The target is the bacterial toluene monooxygenase system protein D: MTTTPVHGMSNLAGPLLRGGDISVVAVEAIERDNPEKEIRVHDHRTYVRVEAEGGLVIRRRTMEQLLGRAFSMQELEVNLTGYSGQIETHDEYMRWYFMKQS

The starting design is an 83-residue helical minibinder: SNLSPEEQERVAELMRAFMAEVIRLRGFHISPEVAEAIHEEMVEEVLGEPEVTDEVIFEVHEDRLGVNEGFRAVFDAVVREFQ

Here is the predicted structure of the unmutated complex.
């Protein structure tokens, strides 16, 4: 299987999150967890699209710090309505990445 | 918008065709139900404009699906199919 590249397309990857309290905190957590990246946030009330070139990561500990309570990545997963790129899930983090195509 | 119901349907059909190409080319992993909801929201937004133009349609896809100018050729091709 091959993806036909479109010239000028970006390699943006990241989550689509259900709009609500978790997505508001998640945006901040993503900005903290990806300090070297330009995080692009598109808030459409019912969902929030968050993405960066090459992808991005969000960490459980950062969510806990911002929420002031225990947090599991499953709670984030319940709020995940979609994503772009590839996804990697783990107890301590979730990340999206883009496989470069030549 | 000042479009007739028939014209509104054609705009919606064009937008669905373009969204399908965007989903494929951006590699979005979203359910048919979520895709339909996004489509409906985009159509409402476009048809809510006083004048519906190709640029209005393109801009909604930029905003909602992260389309950039690299998608212009794809968009133009879809528009030609609906002329």
């Amino acid at each position: 299987m091959t993806t036909t590249p479109v010239h000028g397309m970006s390699n943006l990857a990241g989550p689509l999150l259900r709009g609500g309290d978790i997505s508001v905190v998640a945006v901040e957590a993503i900005e903290r967890d990806n300090p070297e990246k330009e995080i692009r946030v598109h808030d459409h009330r019912t969902y929030v699209r968050v993405e960066a070139e090459g992808g991005l990561v969000i960490r459980r500990r950062t969510m806990e710090q911002l929420l002031g309570r225990a947090f599991s990545m499953q709670e984030l997963e319940v709020n995940l309505t979609g994503y772009s790129g590839q996804i990697e899930t783990h107890d301590e983090y979730m990340r999206w990445y883009f496989m470069k195509q030549s | 918008s000042n479009l007739s119901p028939e014209e509104q349907e054609r705009v919606a059909e064009l937008m669905r065709a373009f969204m399908a190409e965007v989903i494929r080319l951006r590699g979005f992993h979203i359910s048919p139900e979520v895709a339909e909801a996004i489509h409906e929201e985009m159509v409402e937004e476009v048809l809510g404009e006083p004048e519906v133009t190709d640029e209005v349609i393109f801009e909604v896809h930029e905003d909602r699906l992260g389309v950039n100018e690299g998608f212009r050729a794809v968009f133009d091709a879809v528009v030609r199919e609906f002329q």

The site is a set of target strands and their neighbouring loops. Binder F28 rests against target L16, R49 and S84, while binder H29 pairs backbone to backbone with target Y83. Binder R26 forms a salt bridge with target E51, despite the like charge of target R49 nearby. Binder I38 and E41 meet target Y47 and T46, respectively, binder D63 and R64 make backbone hydrogen bonds to target R49, and binder F71 lies on target M9.

All structures and outcomes here are predicted by a model, and none is measured. Changes always refer to the binder and are made on the running best, initially the starting design.

Trial 1, L25->A/F28->V/N68->Y, is inferior by the score. The model cannot place this variant reliably. Binder L25 and N68 only graze the target, so losing the F28 ring is a plausible cause, though the changes are not separated.

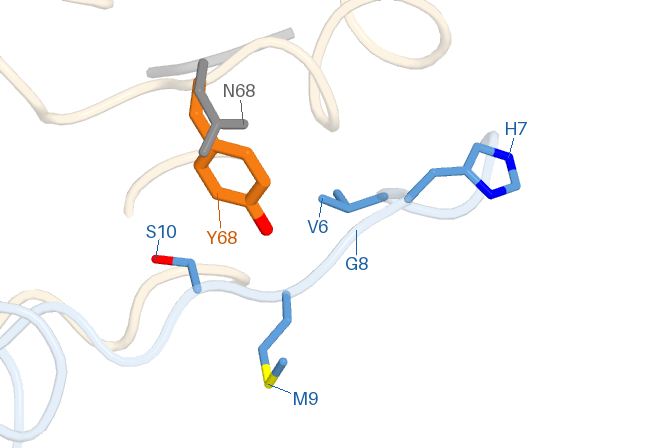
N68->Y near target V6, H7, G8, M9 and S10, with the old side chain gray, the new one orange and target residues blue. In every panel, a dashed line is a polar contact in that particular model; the description keeps to bonds found in a majority of the models.

Trial 2 makes F28->V/G70->Y/F71->Y and is far inferior by the score. Again no dependable complex emerges. Valine offers less surface than phenylalanine, and the tyrosines may crowd target M9.

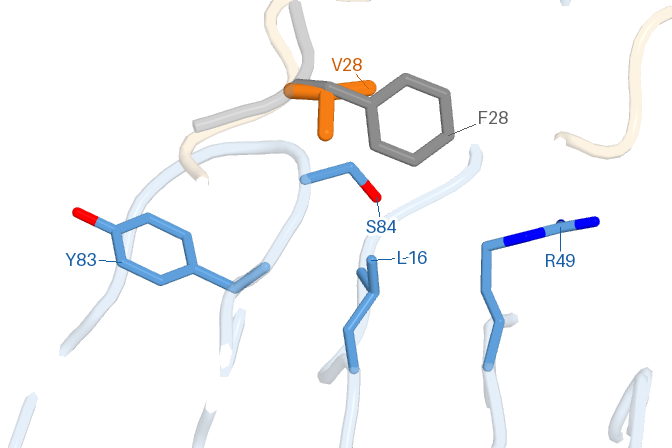
F28->V among target L16, R49, Y83 and S84.

Trial 3, R26->E/D63->L/L65->H, gives a far inferior score. Its placement is uncertain, but glutamate at binder position 26 would turn attraction to target E51 into repulsion, which may contribute.

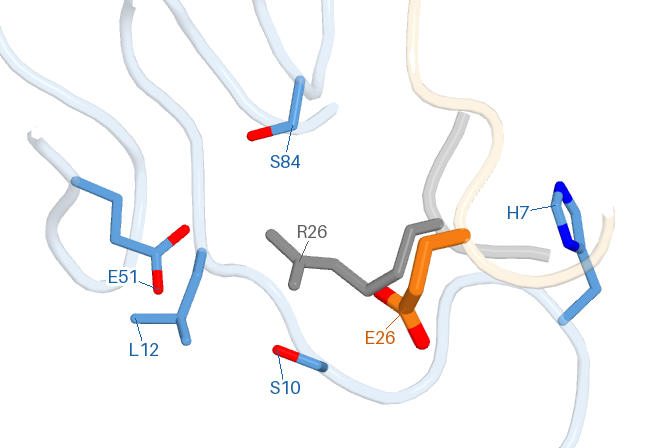
R26->E with target L12, E51 and S84.

Trial 4 brings E62->D/D63->S/G70->S, and the result is superior by the score. Binder S70 packs against target M9, which glycine hardly reached. Binder S63 keeps the backbone hydrogen bond to target R49 and adds one to target H44, while binder D62 remains peripheral. No single change can take the credit, and all three enter the running best.

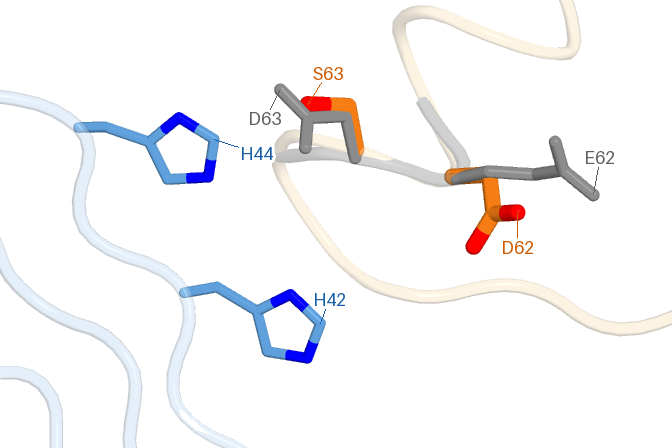
D63->S/E62->D beside target H42 and H44.

With V34->E/R64->L, trial 5 is superior by the score. Where valine only brushed target T81, binder E34 packs on it and forms a salt bridge with target R18. Binder L64 exchanges a backbone hydrogen bond to target Y47 for packing, a natural role for a nonpolar side chain beside a ring. Elsewhere, binder E45 gains a hydrogen bond to target H44 and packing on target R45, and binder F28 trades target L16 for Y83. Both changes are carried forward.

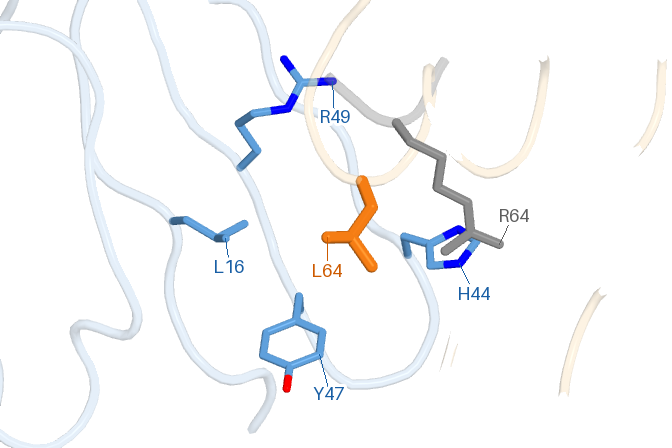
R64->L among target L16, H44, Y47 and R49.

Trial 6, F28->E/I38->L/E45->Y, is far inferior by the score. The model finds no convincing arrangement. Likely costs include a charge where binder F28 lay against target Y83 and S84, and removal of the acid that paired with target R45.

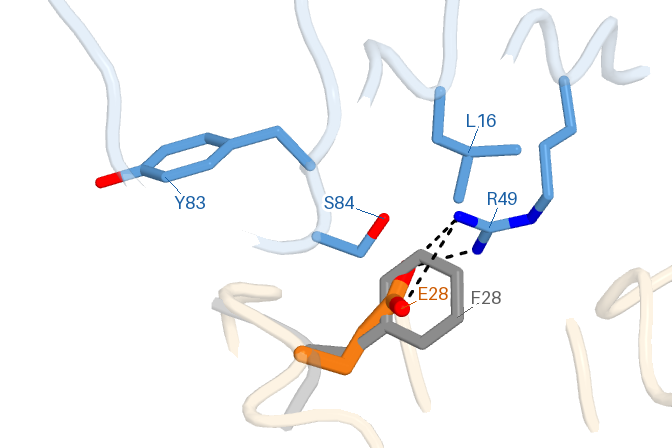
F28->E with target L16, R49, Y83 and S84.

For trial 7, F28->L/I38->M/D62->S, the score is far inferior. Binder L28 keeps target S84 but loses target Y83, and binder S62 lacks the backbone hydrogen bond that D62 now makes to target R49. Binder M38 reaches target L16 as well as Y47, so an added contact does not guarantee a better design.

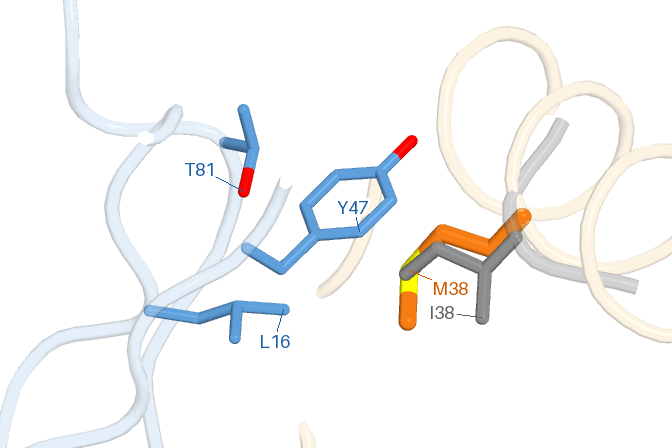
I38->M beside target L16, Y47 and T81.

Trial 8 tests R26->Q/A37->W/F71->V, which proves far inferior by the score. Without a trustworthy structure, the reasons are inferred: glutamine cannot form the salt bridge to target E51, valine would cover less of target M9, and tryptophan may crowd target Y47.

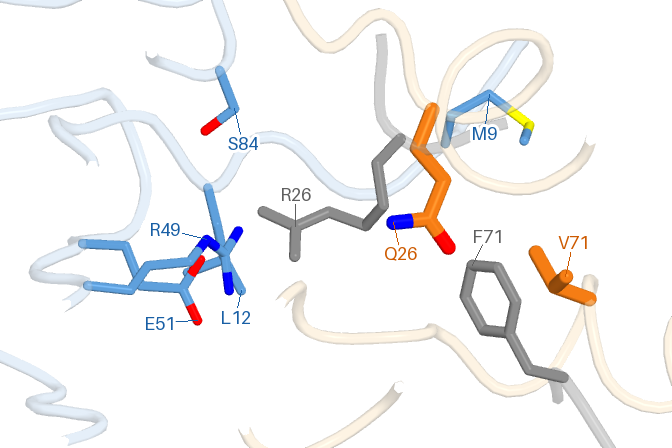
R26->Q/F71->V with target M9, R49 and E51.

Trial 9, L64->Y alone, is far inferior by the score. The tyrosine keeps target H44 but no longer packs on target Y47. Binder E45 loses its contacts with target H44 and R45, although binder E44 picks up a salt bridge to the latter. The larger side chain may unsettle this whole patch.

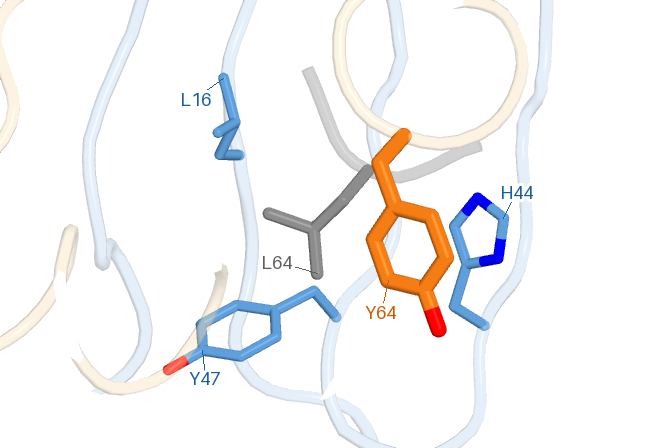
L64->Y among target L16, H44 and Y47.

In trial 10, E34->M yields an inferior score. Methionine still lies against target T81 but cannot form a salt bridge with target R18, suggesting that the charge matters. Binder E45 also loses its contacts with target H44 and R45, so the cost may not be purely local.

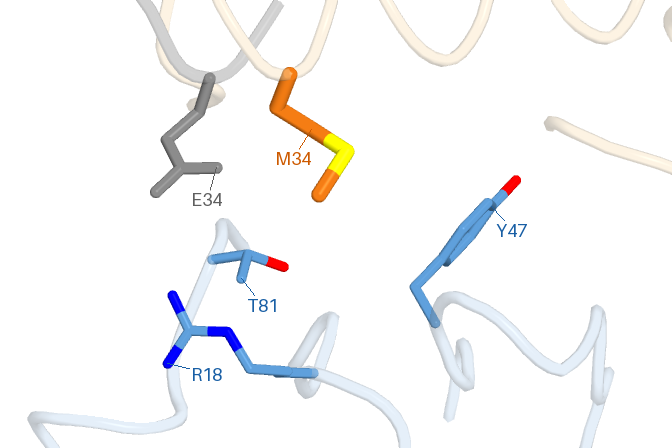
E34->M beside target R18, Y47 and T81.

Trial 11 combines E34->I/S63->D/L65->F and is inferior by the score. Isoleucine, like methionine, keeps target T81 and gives up target R18. Binder positions 63 and 65 also lose their backbone hydrogen bonds to target R49, so the blame cannot be assigned to one change.

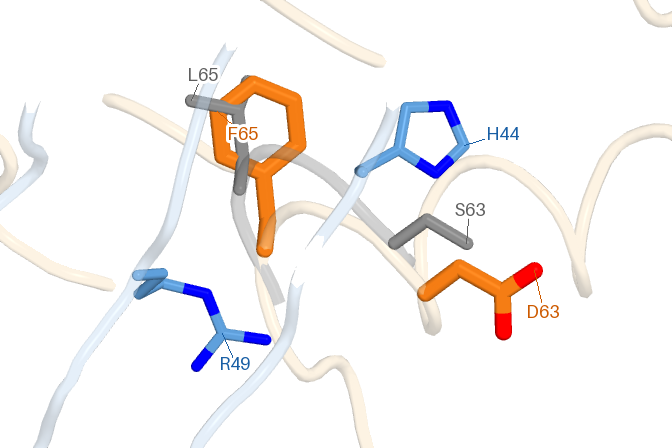
S63->D/L65->F near target H44 and R49.

Trial 12, L25->Q/E44->D/E45->Q, comes out inferior by the score. Binder Q25 loses leucine's contact with target H7. Binder Q45 still hydrogen-bonds to target H44 but, being neutral, forfeits the salt bridge to target R45. Binder position 44 has no lasting contact with the target in either form.

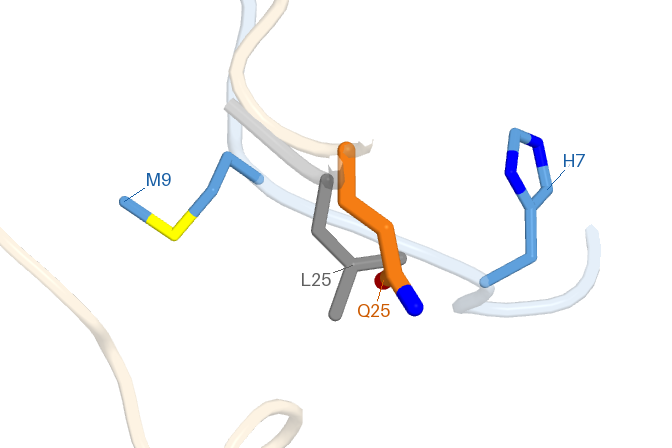
L25->Q near target H7 and M9.

Trial 13 pairs S63->D/L64->Y, and its score is far inferior. This time binder Y64 does pack on target Y47, so losing that contact cannot explain both tyrosine results. In both, binder E45 loses its hydrogen bond to target H44 and its packing on target R45, which points to an indirect cost of the tyrosine.

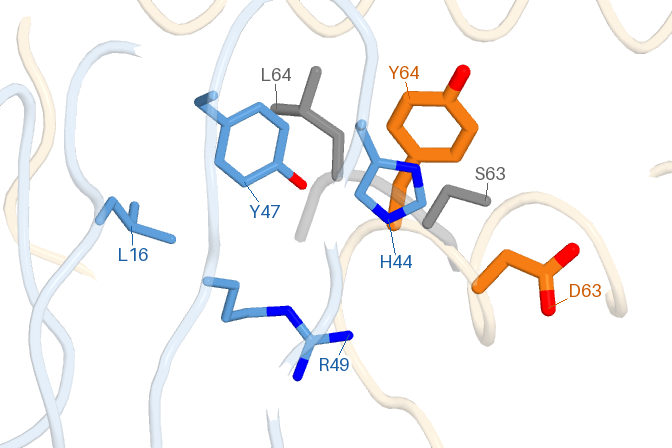
L64->Y/S63->D with target L16, H44, Y47 and R49.

Trial 14, E41->S/E45->K/L65->P, is far inferior by the score. The variant has no reliable docked position. Serine may be too short to reach target T46, lysine would face the like charge of target R45, and proline may distort the binder's third helix.

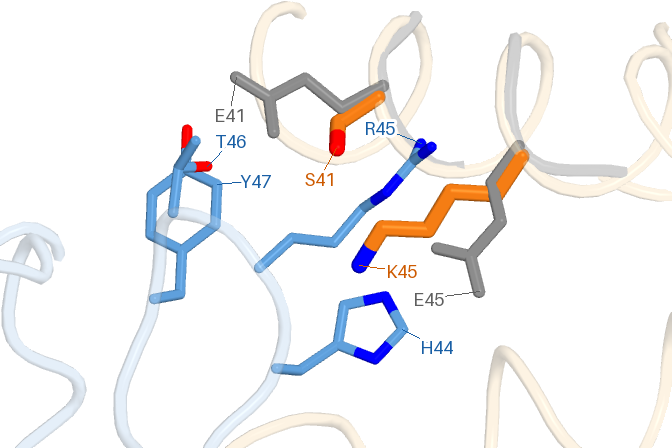
E41->S/E45->K, overlaid on the earlier design's pose, with target H44, R45, T46 and Y47.

Trial 15 introduces R26->Y/F28->M/G66->W, with a far inferior score. The model does not settle on a complex. The salt bridge to target E51 and the ring against target Y83 are removed together, and replacing a loop glycine may add strain.

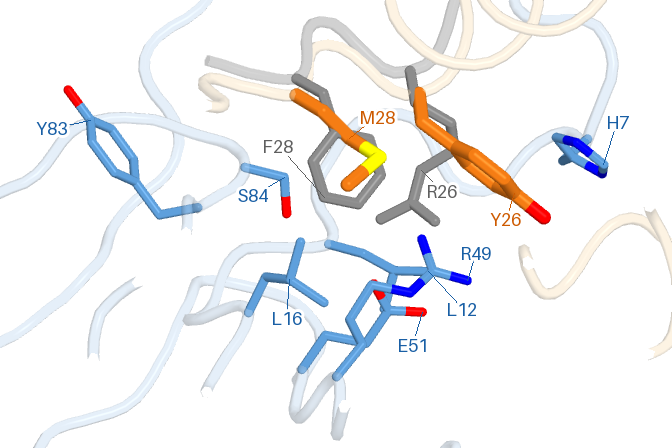
R26->Y/F28->M among target L16, R49, E51, Y83 and S84.

Trial 16, S63->D alone, is superior by the score and becomes the running best. The restored aspartate touches target H44 and R49 just as serine did, so local contacts do not explain the gain. Further away, binder N68 and S70 gain hydrogen bonds to the backbone of target H7. This result suggests that trials 11 and 13 suffered from their other changes, or from the combinations.

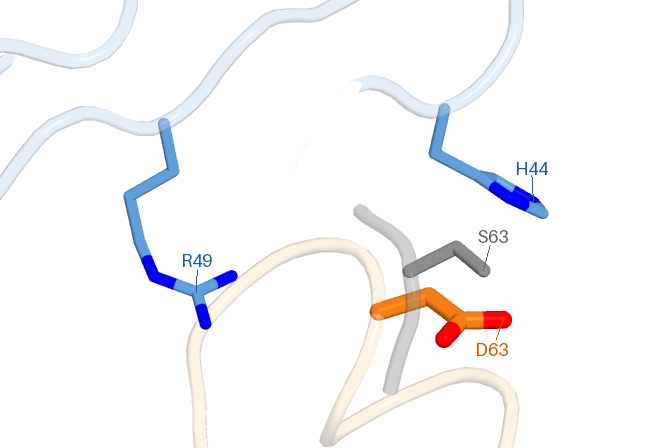
S63->D beside target H44 and R49.

The overall best carries V34->E/E62->D/R64->L/G70->S, is far superior to the start by the score, and has a confidently predicted interface: SNLSPEEQERVAELMRAFMAEVIRLRGFHISPEEAEAIHEEMVEEVLGEPEVTDEVIFEVHDDLLGVNESFRAVFDAVVREFQ

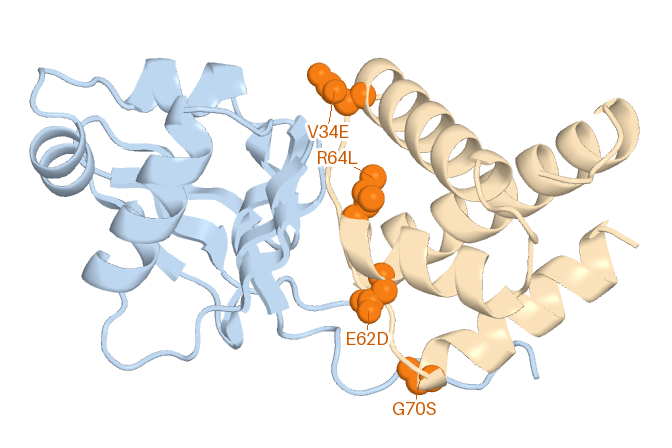
The whole final complex, with the target pale blue, the binder pale orange and side chains that differ from the start as orange spheres.

For this target, the predictions favor phenylalanine at binder position 28, against target R49, Y83 and S84, with the flanking binder G27 and H29 pairing with the target backbone. They favor complementary charges, with binder R26 facing target E51 and binder E34 facing target R18, and glutamates at binder positions 41 and 45 to hydrogen-bond with target T46 and H44. Target Y47 is matched by the aliphatic binder I38 and L64, while binder D63 and L64 make backbone hydrogen bonds to target R49. Binder N68, S70 and F71 supply hydrogen bonds and packing along the target loop from V6 to M9.

Single changes support glutamate over methionine at binder position 34, aspartate over serine at 63, and leucine over tyrosine at 64. The other preferences rest on grouped changes or modelled contacts and are less certain. The predictions favor avoiding tyrosine at binder position 64, replacement of binder F28, and loss or reversal of charge at binder positions 26, 34 and 45.